# Nanobody replacements against a Flavobacteriaceae winged helix regulator

Target, a winged helix family transcriptional regulator from Flavobacteriaceae: MSNNNIYSNEVVFCNLKVDINKKKFFVDSKEVKLPKKEFKIIKLLISNPEKVFERKEIFDVVWGNDVIVGERTLDVHIRKLRKKIGGDYIRTIKGVGYALV

Starting nanobody, numbered sequentially rather than by an antibody scheme: QVQLQESGGGLVQAGGSLRLSCAASGRLINIITFGWFRKAPGKEREFVAAINILLERTYYADSVKGRFAFSRDNAKNTVYLQMNSLKPEDTAVYYCVAGPPGLTLLPNPDAYDYWGQGTQVTVSS

Structure prediction before any mutation:
């Protein structure tokens, strides 16, 4: 049993799942190991499905205000994340940011 | 069904401290915001504090900022509210609340799906 069924705490969106306490991510009930930045991105997106998170907000949350990264860094991480979760869950809002839909 | 149980209330002198606990039982699916509201006689329910346990972000009402602090036991679905420098105006019944992903209207009590039974905090002068 991977959880305590009395006290389990999960965030679920379609076939995506985050186990909050164990800090694990699942697609179709199978654990998917994500690099730290990809995990932070999916946690942010799944925290408010259908909200369009602006690029600046994602950068601030995932990389913090003290780190200077190239503008394309986010796009590369989104592409890698899309390959791992499949489907069209992550929508690009051109010129604005990304949403989980 | 999620159930919330508060504990830790009581009588304390002004300037004192109390720690409230809120234990969540049941299977928690899509519950990532925990919070506290309080109701004093003759007043509306007032937002006190909230924590997004997925993003590990805390929020406080201006009236308690710097005096109250959230914490959580990662192994248990229990959140704590440490209340320091208590004032008579903090006297109220304190309710633990829980809400879904995407909760953005933190001060609105109608936005929370789950409410505890409340615990009385009384601060004497």
């Amino acid at each position: 049993m991977s959880n305590n069924n009395i006290y389990s705490n999960e965030v679920v969106f379609c076939n995506l799942k985050v186990d909050i306490n164990k800090k694990k991510f699942f697609v179709d009930s199978k654990e998917v190991k994500l690099p730290k930045k990809e995990f932070k991105i999916i946690k942010l997106l799944i925290s408010n499905p259908e909200k369009v998170f602006e690029r600046k907000e994602i950068f601030d949350v995932v990389w913090g205000n003290d780190v200077i990264v190239g503008e394309r860094t986010l796009d590369v991480h989104i592409r890698k994340l899309r390959k791992k979760i499949g489907g069209d869950y992550i929508r690009t809002i051109k010129g604005v940011g990304y949403a989980l839909v | 069904q999620v159930q919330l149980q508060e504990s830790g209330g009581g009588l304390v002198q002004a300037g004192g401290s109390l720690r409230l606990s809120c234990a969540a039982s049941g299977r928690l699916i899509n519950i990532i915001t925990f919070g506290w509201f309080r109701k004093a006689p003759g007043k509306e329910r007032e937002f006190v504090a909230a924590i997004n346990i997925l993003l590990e972000r805390t929020y406080y009402a201006d009236s308690v900022k710097g005096r109250f602090a959230f914490s959580r036991d990662n192994a248990k679905n229990t959140v704590y509210l440490q209340m320091n420098s208590l004032k008579p105006e903090d006297t109220a019944v304190y309710y633990c609340v829980a809400g879904p992903p995407g909760l953005t209207l933190l001060p609105n009590p109608d936005a929370y799906d789950y409410w505890g039974q409340g615990t009385q905090v009384t601060v004497s002068s």

Every structure and effect reported here was computed, not measured.

## CDR1 and CDR2 at the target's helices

The first mutant, I to S at position 32 with I to F at position 53, produced predicted binding about equal to that of the starting parent sequence. In CDR1, I32 had rested against target S47, whereas the small, polar serine only grazed the target. In CDR2, residue 53 left target I20 for I6 and Y7. The binder shifted, trading a pair of backbone links to target E10 for new ones to S8, which may have evened things out. Neither replacement was kept.

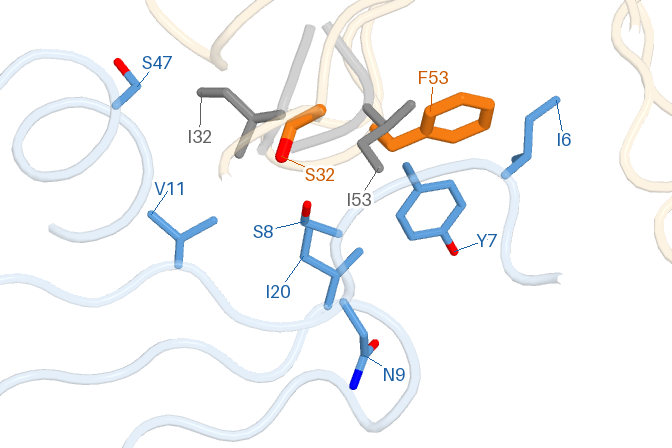
Positions 32 (I to S) and 53 (I to F) near target I6, Y7, I20 and S47, with old side chains gray, new ones orange and target residues blue. The close-ups each come from a single predicted structure, whose polar contacts are dashed; only those that persist from model to model count as bonds in the text.

The mutant with L to Y at position 55 and P to S at position 101 was predicted to be far less able to bind. L55 had lain against target K43, L44 and S47, while P101 in CDR3 barely reached the target. No reliable binding arrangement emerged. A bulky aromatic ring may have fitted poorly at 55, though the serine could also have loosened CDR3.

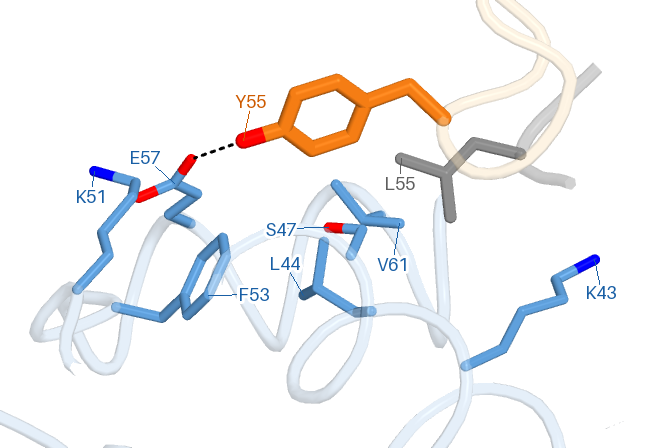
L to Y at position 55, near target K43, L44 and S47.

The sequence containing L to Q at both positions 54 and 55 bound far more loosely in the prediction. The leucines had together covered target I20, K43, L44 and S47, and the mutant could not be placed with confidence. Polar amides probably made poor partners for this largely greasy patch, which included the hydrocarbon stem of the target's lysine.

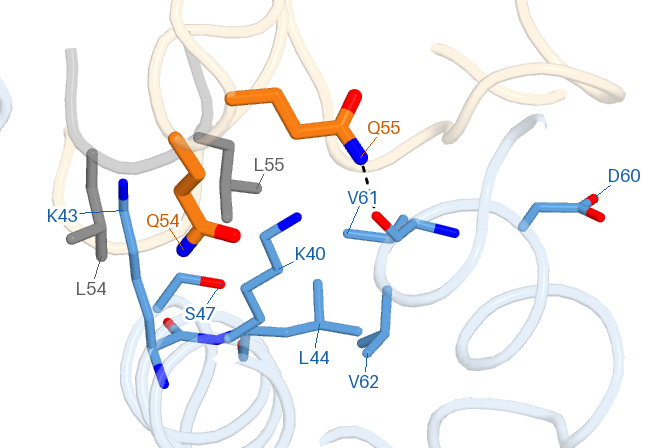
L to Q at positions 54 and 55, near target K43, L44 and S47.

My read on I to L at position 53 with L to D at position 54: probably a large loss in predicted affinity. Both original residues had touched target I20, and no dependable pose remained. Burying a carboxylate is costly, so I suspected the aspartate, although its effect was not isolated.

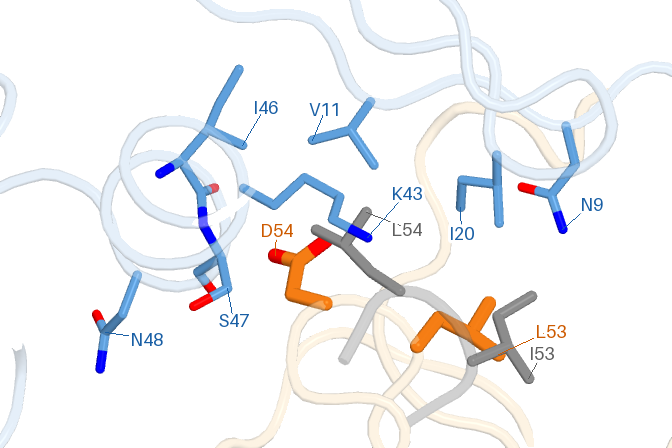
I to L at position 53 and L to D at position 54, overlaid on the parent's pose near target I20, K43 and S47.

Note on F to W at position 34 with L to I at position 55: predicted binding stayed about level. F34 had only brushed target N9, and tryptophan made no lasting contact. I55 held target L44 but let go of K43 and S47. Binder L54 picked up target I46, while binder E56 lost its salt bridge to target K23. A similarly sized aliphatic residue seemed tolerable at 55, but the parent sequence remained the starting design.

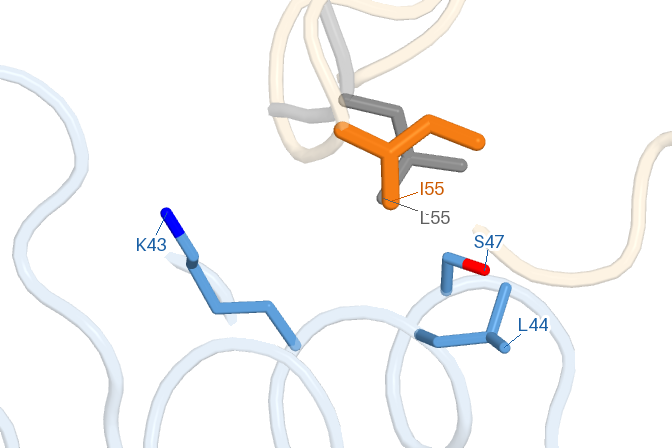
L to I at position 55, beside target K43, L44 and S47.

## The margins of CDR2 and CDR3

R to M at position 57 with T to D at position 104, compared with the parent sequence, produced tighter predicted binding. R57 had skimmed target V61, but neither M57 nor either residue at 104 held a steady contact. Framework N77 even lost a hydrogen bond to target N21. The contacts did not explain the gain. This mutant became the parent sequence.

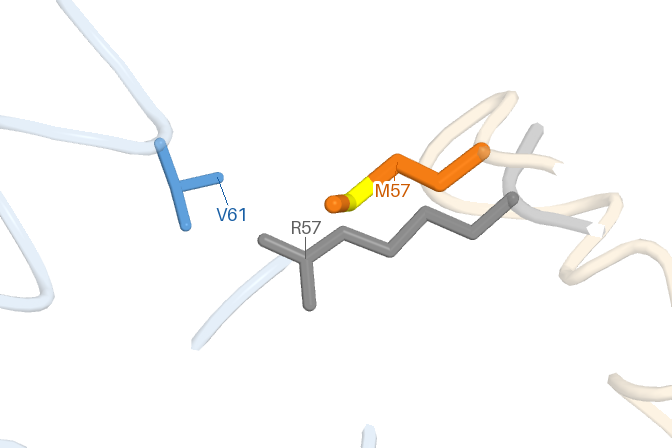
R to M at position 57, near target V61.

## CDR1 along the target's strand

The mutant with L to H at position 28 and L to K at position 55 was expected to be much less able to bind. L28 had paired its backbone with target S8 and E10 and leaned on N9, while L55 had covered target K43 and L44. The model found no convincing pose. A positive charge beside target K43 was plausibly unwelcome, but both contact regions had changed at once.

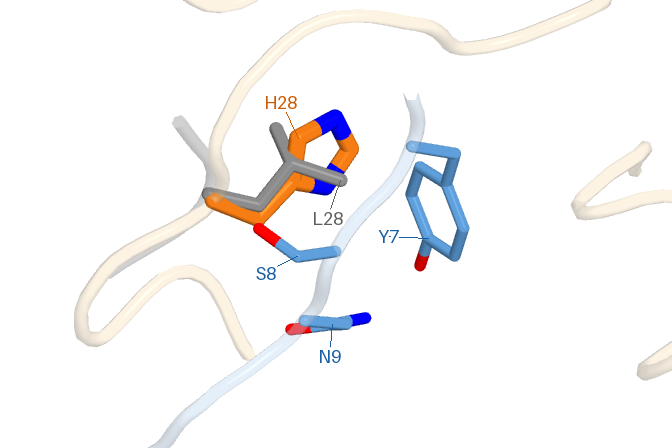
L to H at position 28, near target Y7, S8 and N9.

The sequence containing L to T at position 28 and I to N at position 31 was modelled as binding far more loosely. The binder moved, and T28 left its pairing with target S8 and E10 to lie along N5 through S8. Residue 31, previously just touching target N9, E10 and I20, now hydrogen bonded to the backbone of S47. Binder N30 lost its links to target E10 and V12. The new contacts apparently could not replace the original strand pairing.

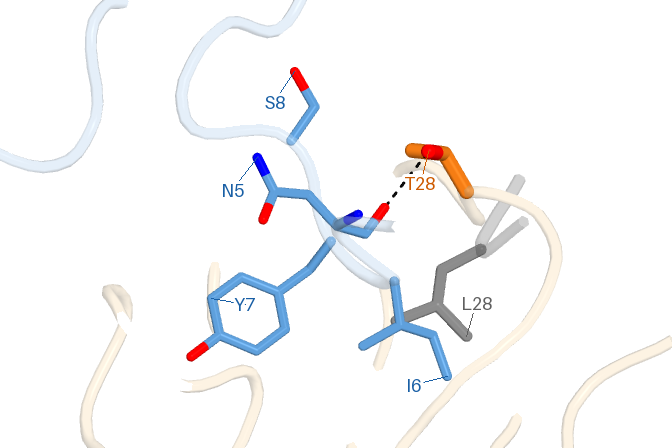
L to T at position 28 near target N5, I6, Y7 and S8, with the old binder overlaid on the new pose.

My read on I to V at both positions 29 and 53: probably a gain in predicted affinity. Each side chain lost one carbon while staying branched and nonpolar. Residue 29 went from resting on target E10 to lightly touching N9, E10 and V12, and V53 still met target I20. Binder I31 gained a backbone hydrogen bond to target N9, and binder N77 regained its bond to target N21. The smaller residues may have let the loops settle better. Both replacements entered the parent sequence.

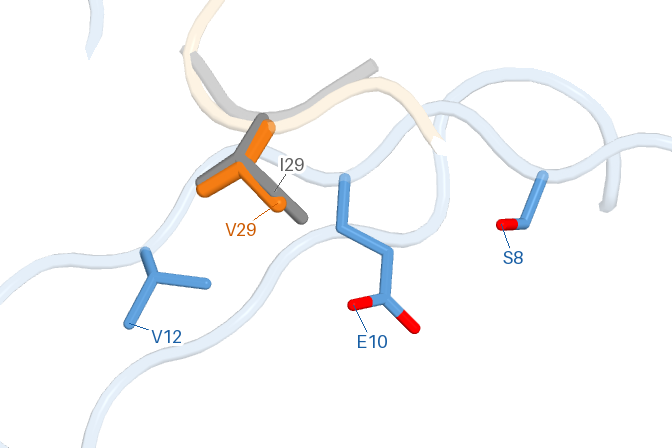
I to V at position 29, beside target S8, E10 and V12.

Note on I to L at position 31 with F to W at position 34: predicted binding went down. L31 lacked the backbone hydrogen bond that I31 had made to target N9, and residue 34 still only grazed that asparagine. Binder L54 lost target I20, despite new packing by binder V29 and I32. Since W34 had appeared in a neutral mutant, position 31 was the likelier cause, though the background differed.

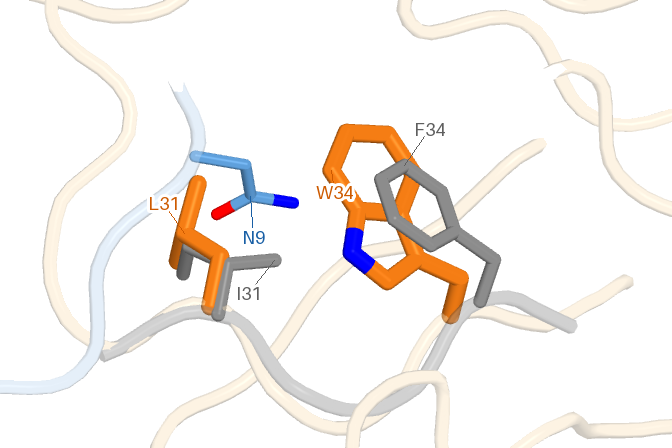
I to L at position 31 and F to W at position 34, near target N9.

R to E at position 27 with L to G at position 28, set against the parent sequence, produced looser predicted binding. R27 had lightly touched target S8 and E10, while E27 reached only S8. G28 preserved both backbone links but had no side chain to lay on target N9, and binder L54 lost target I20. Lost packing, glycine's flexibility or a negative charge near target E10 could each have contributed.

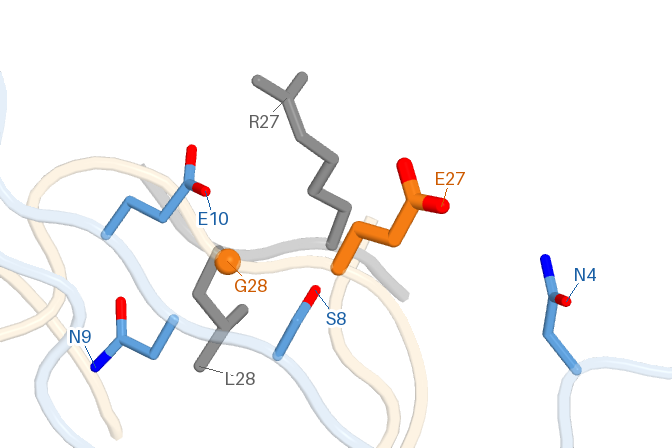
R to E at position 27 and L to G at position 28, along target S8, N9 and E10.

The mutant with N to A at position 30 and L to W at position 55 was predicted to be far less able to bind, and no trustworthy complex emerged. N30 had paired with target E10 and hydrogen bonded to the backbone of V12, a side-chain bond that alanine cannot make. Tryptophan may also have been too large for the place L55 had occupied on target K43 and L44.

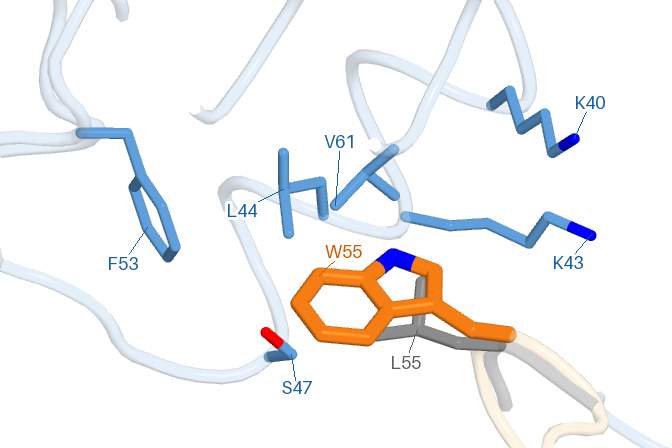
L to W at position 55, overlaid on the parent's pose near target K43, L44 and S47.

The sequence containing I to Q at position 31 and I to Y at position 32 bound much more loosely in the model. Q31 lost the bond to target N9, and residue 32 moved from target S47 to V11 and I20. The binder shifted, breaking the contacts of its L28 with target N9 and E10. The larger ring may have pushed CDR1 out of register, although glutamine could have shared responsibility.

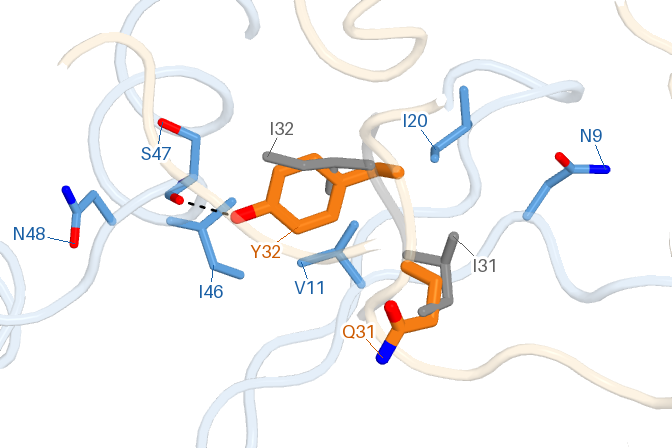
I to Q at position 31 and I to Y at position 32, near target N9, V11, I20 and S47.

## The hydrophobic patch and neighbouring loops

My read on I to L at position 32 with L to R at position 54: probably a steep fall in predicted affinity. I32 had touched target S47, and L54 had nestled among target V18, I20, K43 and S47. The mutant had no well-defined pose. Arginine would have brought a long, charged group into a mostly nonpolar site next to a lysine.

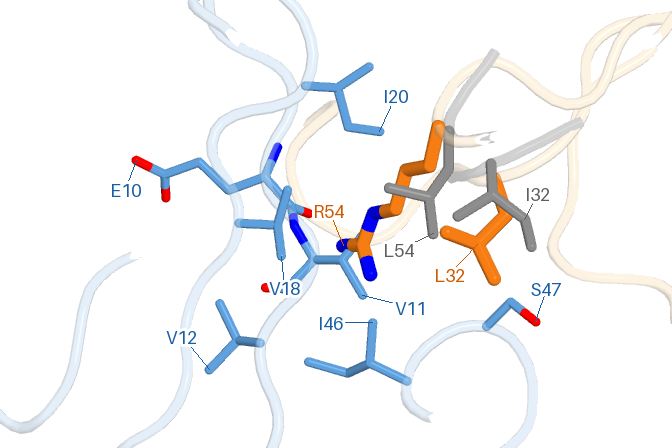
I to L at position 32 and L to R at position 54, overlaid on the parent's pose near target V18, I20 and S47.

Note on F to N at position 34 with E to W at position 56: predicted binding dropped. W56 gave up the salt bridge to target K23 and found no steady partner. Residue 34 moved from the fringe of target N9 onto I6 as the binder shifted, and binder L28 lost its strand pairing. F34 may have supported CDR1 from within, but its role could not be separated from the lost charge pair.

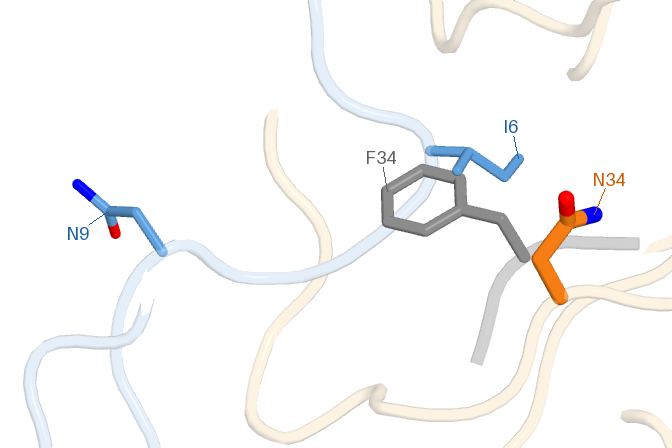
F to N at position 34, near target I6 and N9.

I to S at position 32 with L to M at position 54, compared with the parent sequence, produced far looser predicted binding. No credible pose remained to show what replaced their contacts around target I20 and S47. S32 had appeared in a neutral mutant, albeit with a shifted pose, so suspicion leaned toward methionine. Being hydrophobic was perhaps not enough at position 54.

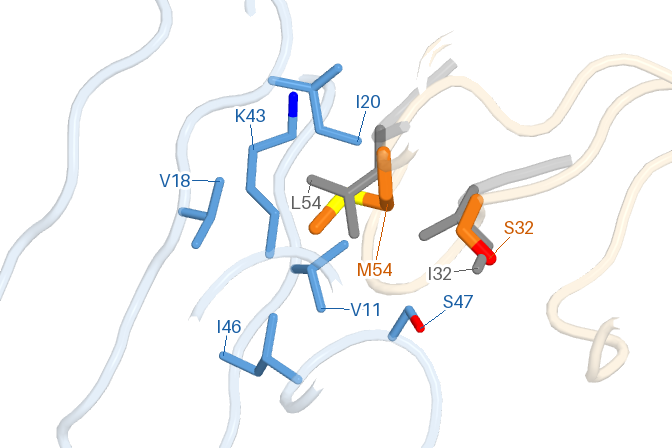
I to S at position 32 and L to M at position 54, near target V18, I20, K43 and S47.

The mutant with G to W at position 26 and N to Y at position 30 was expected to be much less able to bind. G26 had sat lightly against target Y7 and S8, while W26 made no stable contact. Y30 lost the hydrogen bonds to target E10 and V12, and binder L28 came unpaired as the pose moved. The rings probably could not fit where the two backbones had run close together.

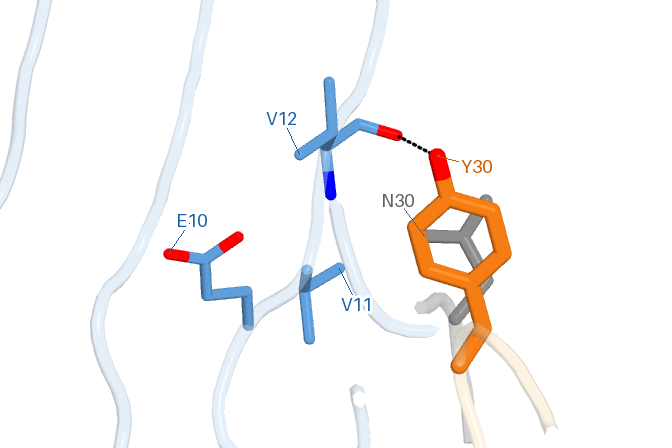
N to Y at position 30, near target E10, V11 and V12.

The sequence containing F to R at position 34 and L to I at position 54 was predicted to bind far more loosely. R34 lost the faint contact with target N9. I54 kept target V18, I20 and K43, exchanging S47 for V11, while binder I31 lost its bond to target N9 and binder L55 released target K43. These modest changes hardly explained so large a drop, and arginine may have disturbed the nanobody's own packing.

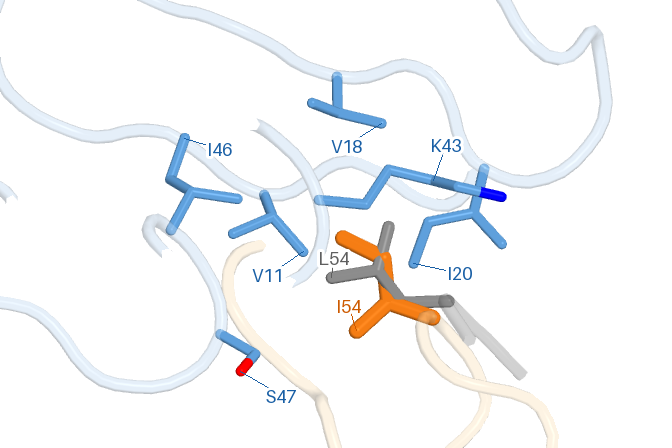
L to I at position 54, among target V11, V18, I20, K43 and S47.

## CDR3 beside target V11

My read on P to V at position 101 with L to R at position 103: probably a gain in predicted affinity. P101 had lacked a steady contact, but V101 packed against target V11. Neither residue at 103 engaged the target consistently. Binder G102 regained a backbone hydrogen bond with target S47, and framework N74 settled against target N21. Valine may have added nonpolar contact and freed the backbone from proline's ring, though it was not tested alone. Both replacements were kept.

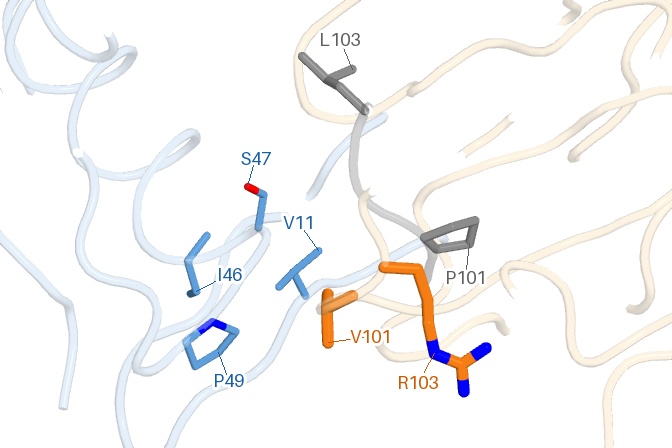
P to V at position 101 and L to R at position 103 near target V11, I46 and S47, with the old binder overlaid on the new pose.

## What the target wanted

The best design carried V29, V53, M57, V101, R103 and D104. It had a confidently modelled interface and was predicted to bind far better than the starting nanobody.

Final sequence: QVQLQESGGGLVQAGGSLRLSCAASGRLVNIITFGWFRKAPGKEREFVAAINVLLEMTYYADSVKGRFAFSRDNAKNTVYLQMNSLKPEDTAVYYCVAGPVGRDLLPNPDAYDYWGQGTQVTVSS

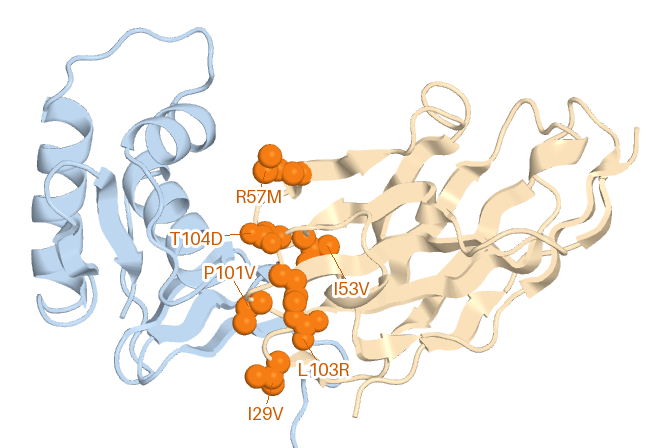
The whole final complex, with the target pale blue, the binder pale orange and side chains that differ from the start as orange spheres.

The predictions favored a CDR1 that ran along target S8 to V12, held by backbone hydrogen bonds from binder G26, L28, N30 and I31. Leucine at 28 added packing on target N9, and asparagine at 30 reached the backbone of target V12. Mutants that shifted this pairing never improved on the parent sequence.

They also favored compact aliphatic side chains on the target's hydrophobic patch. Binder L54 sat at its center, against target V11, V18, I20, K43 and S47, flanked by binder I32, V53, L55 and V101. Around it, the preferred design had an acid at 56 for target K23, polar framework residues R72, N74 and N77 for target N21, and G102 bonded to the backbone of target S47.

Since replacements came in pairs, the warnings were inferences. Every mutant that changed L54 fared far worse, even with methionine or isoleucine, and only isoleucine was tolerated in place of L55. The predictions argued against polar or charged residues at 54 and 55, aromatic bulk at 26, 30, 32 or 55, polar replacements for F34, and giving up L28 or I31.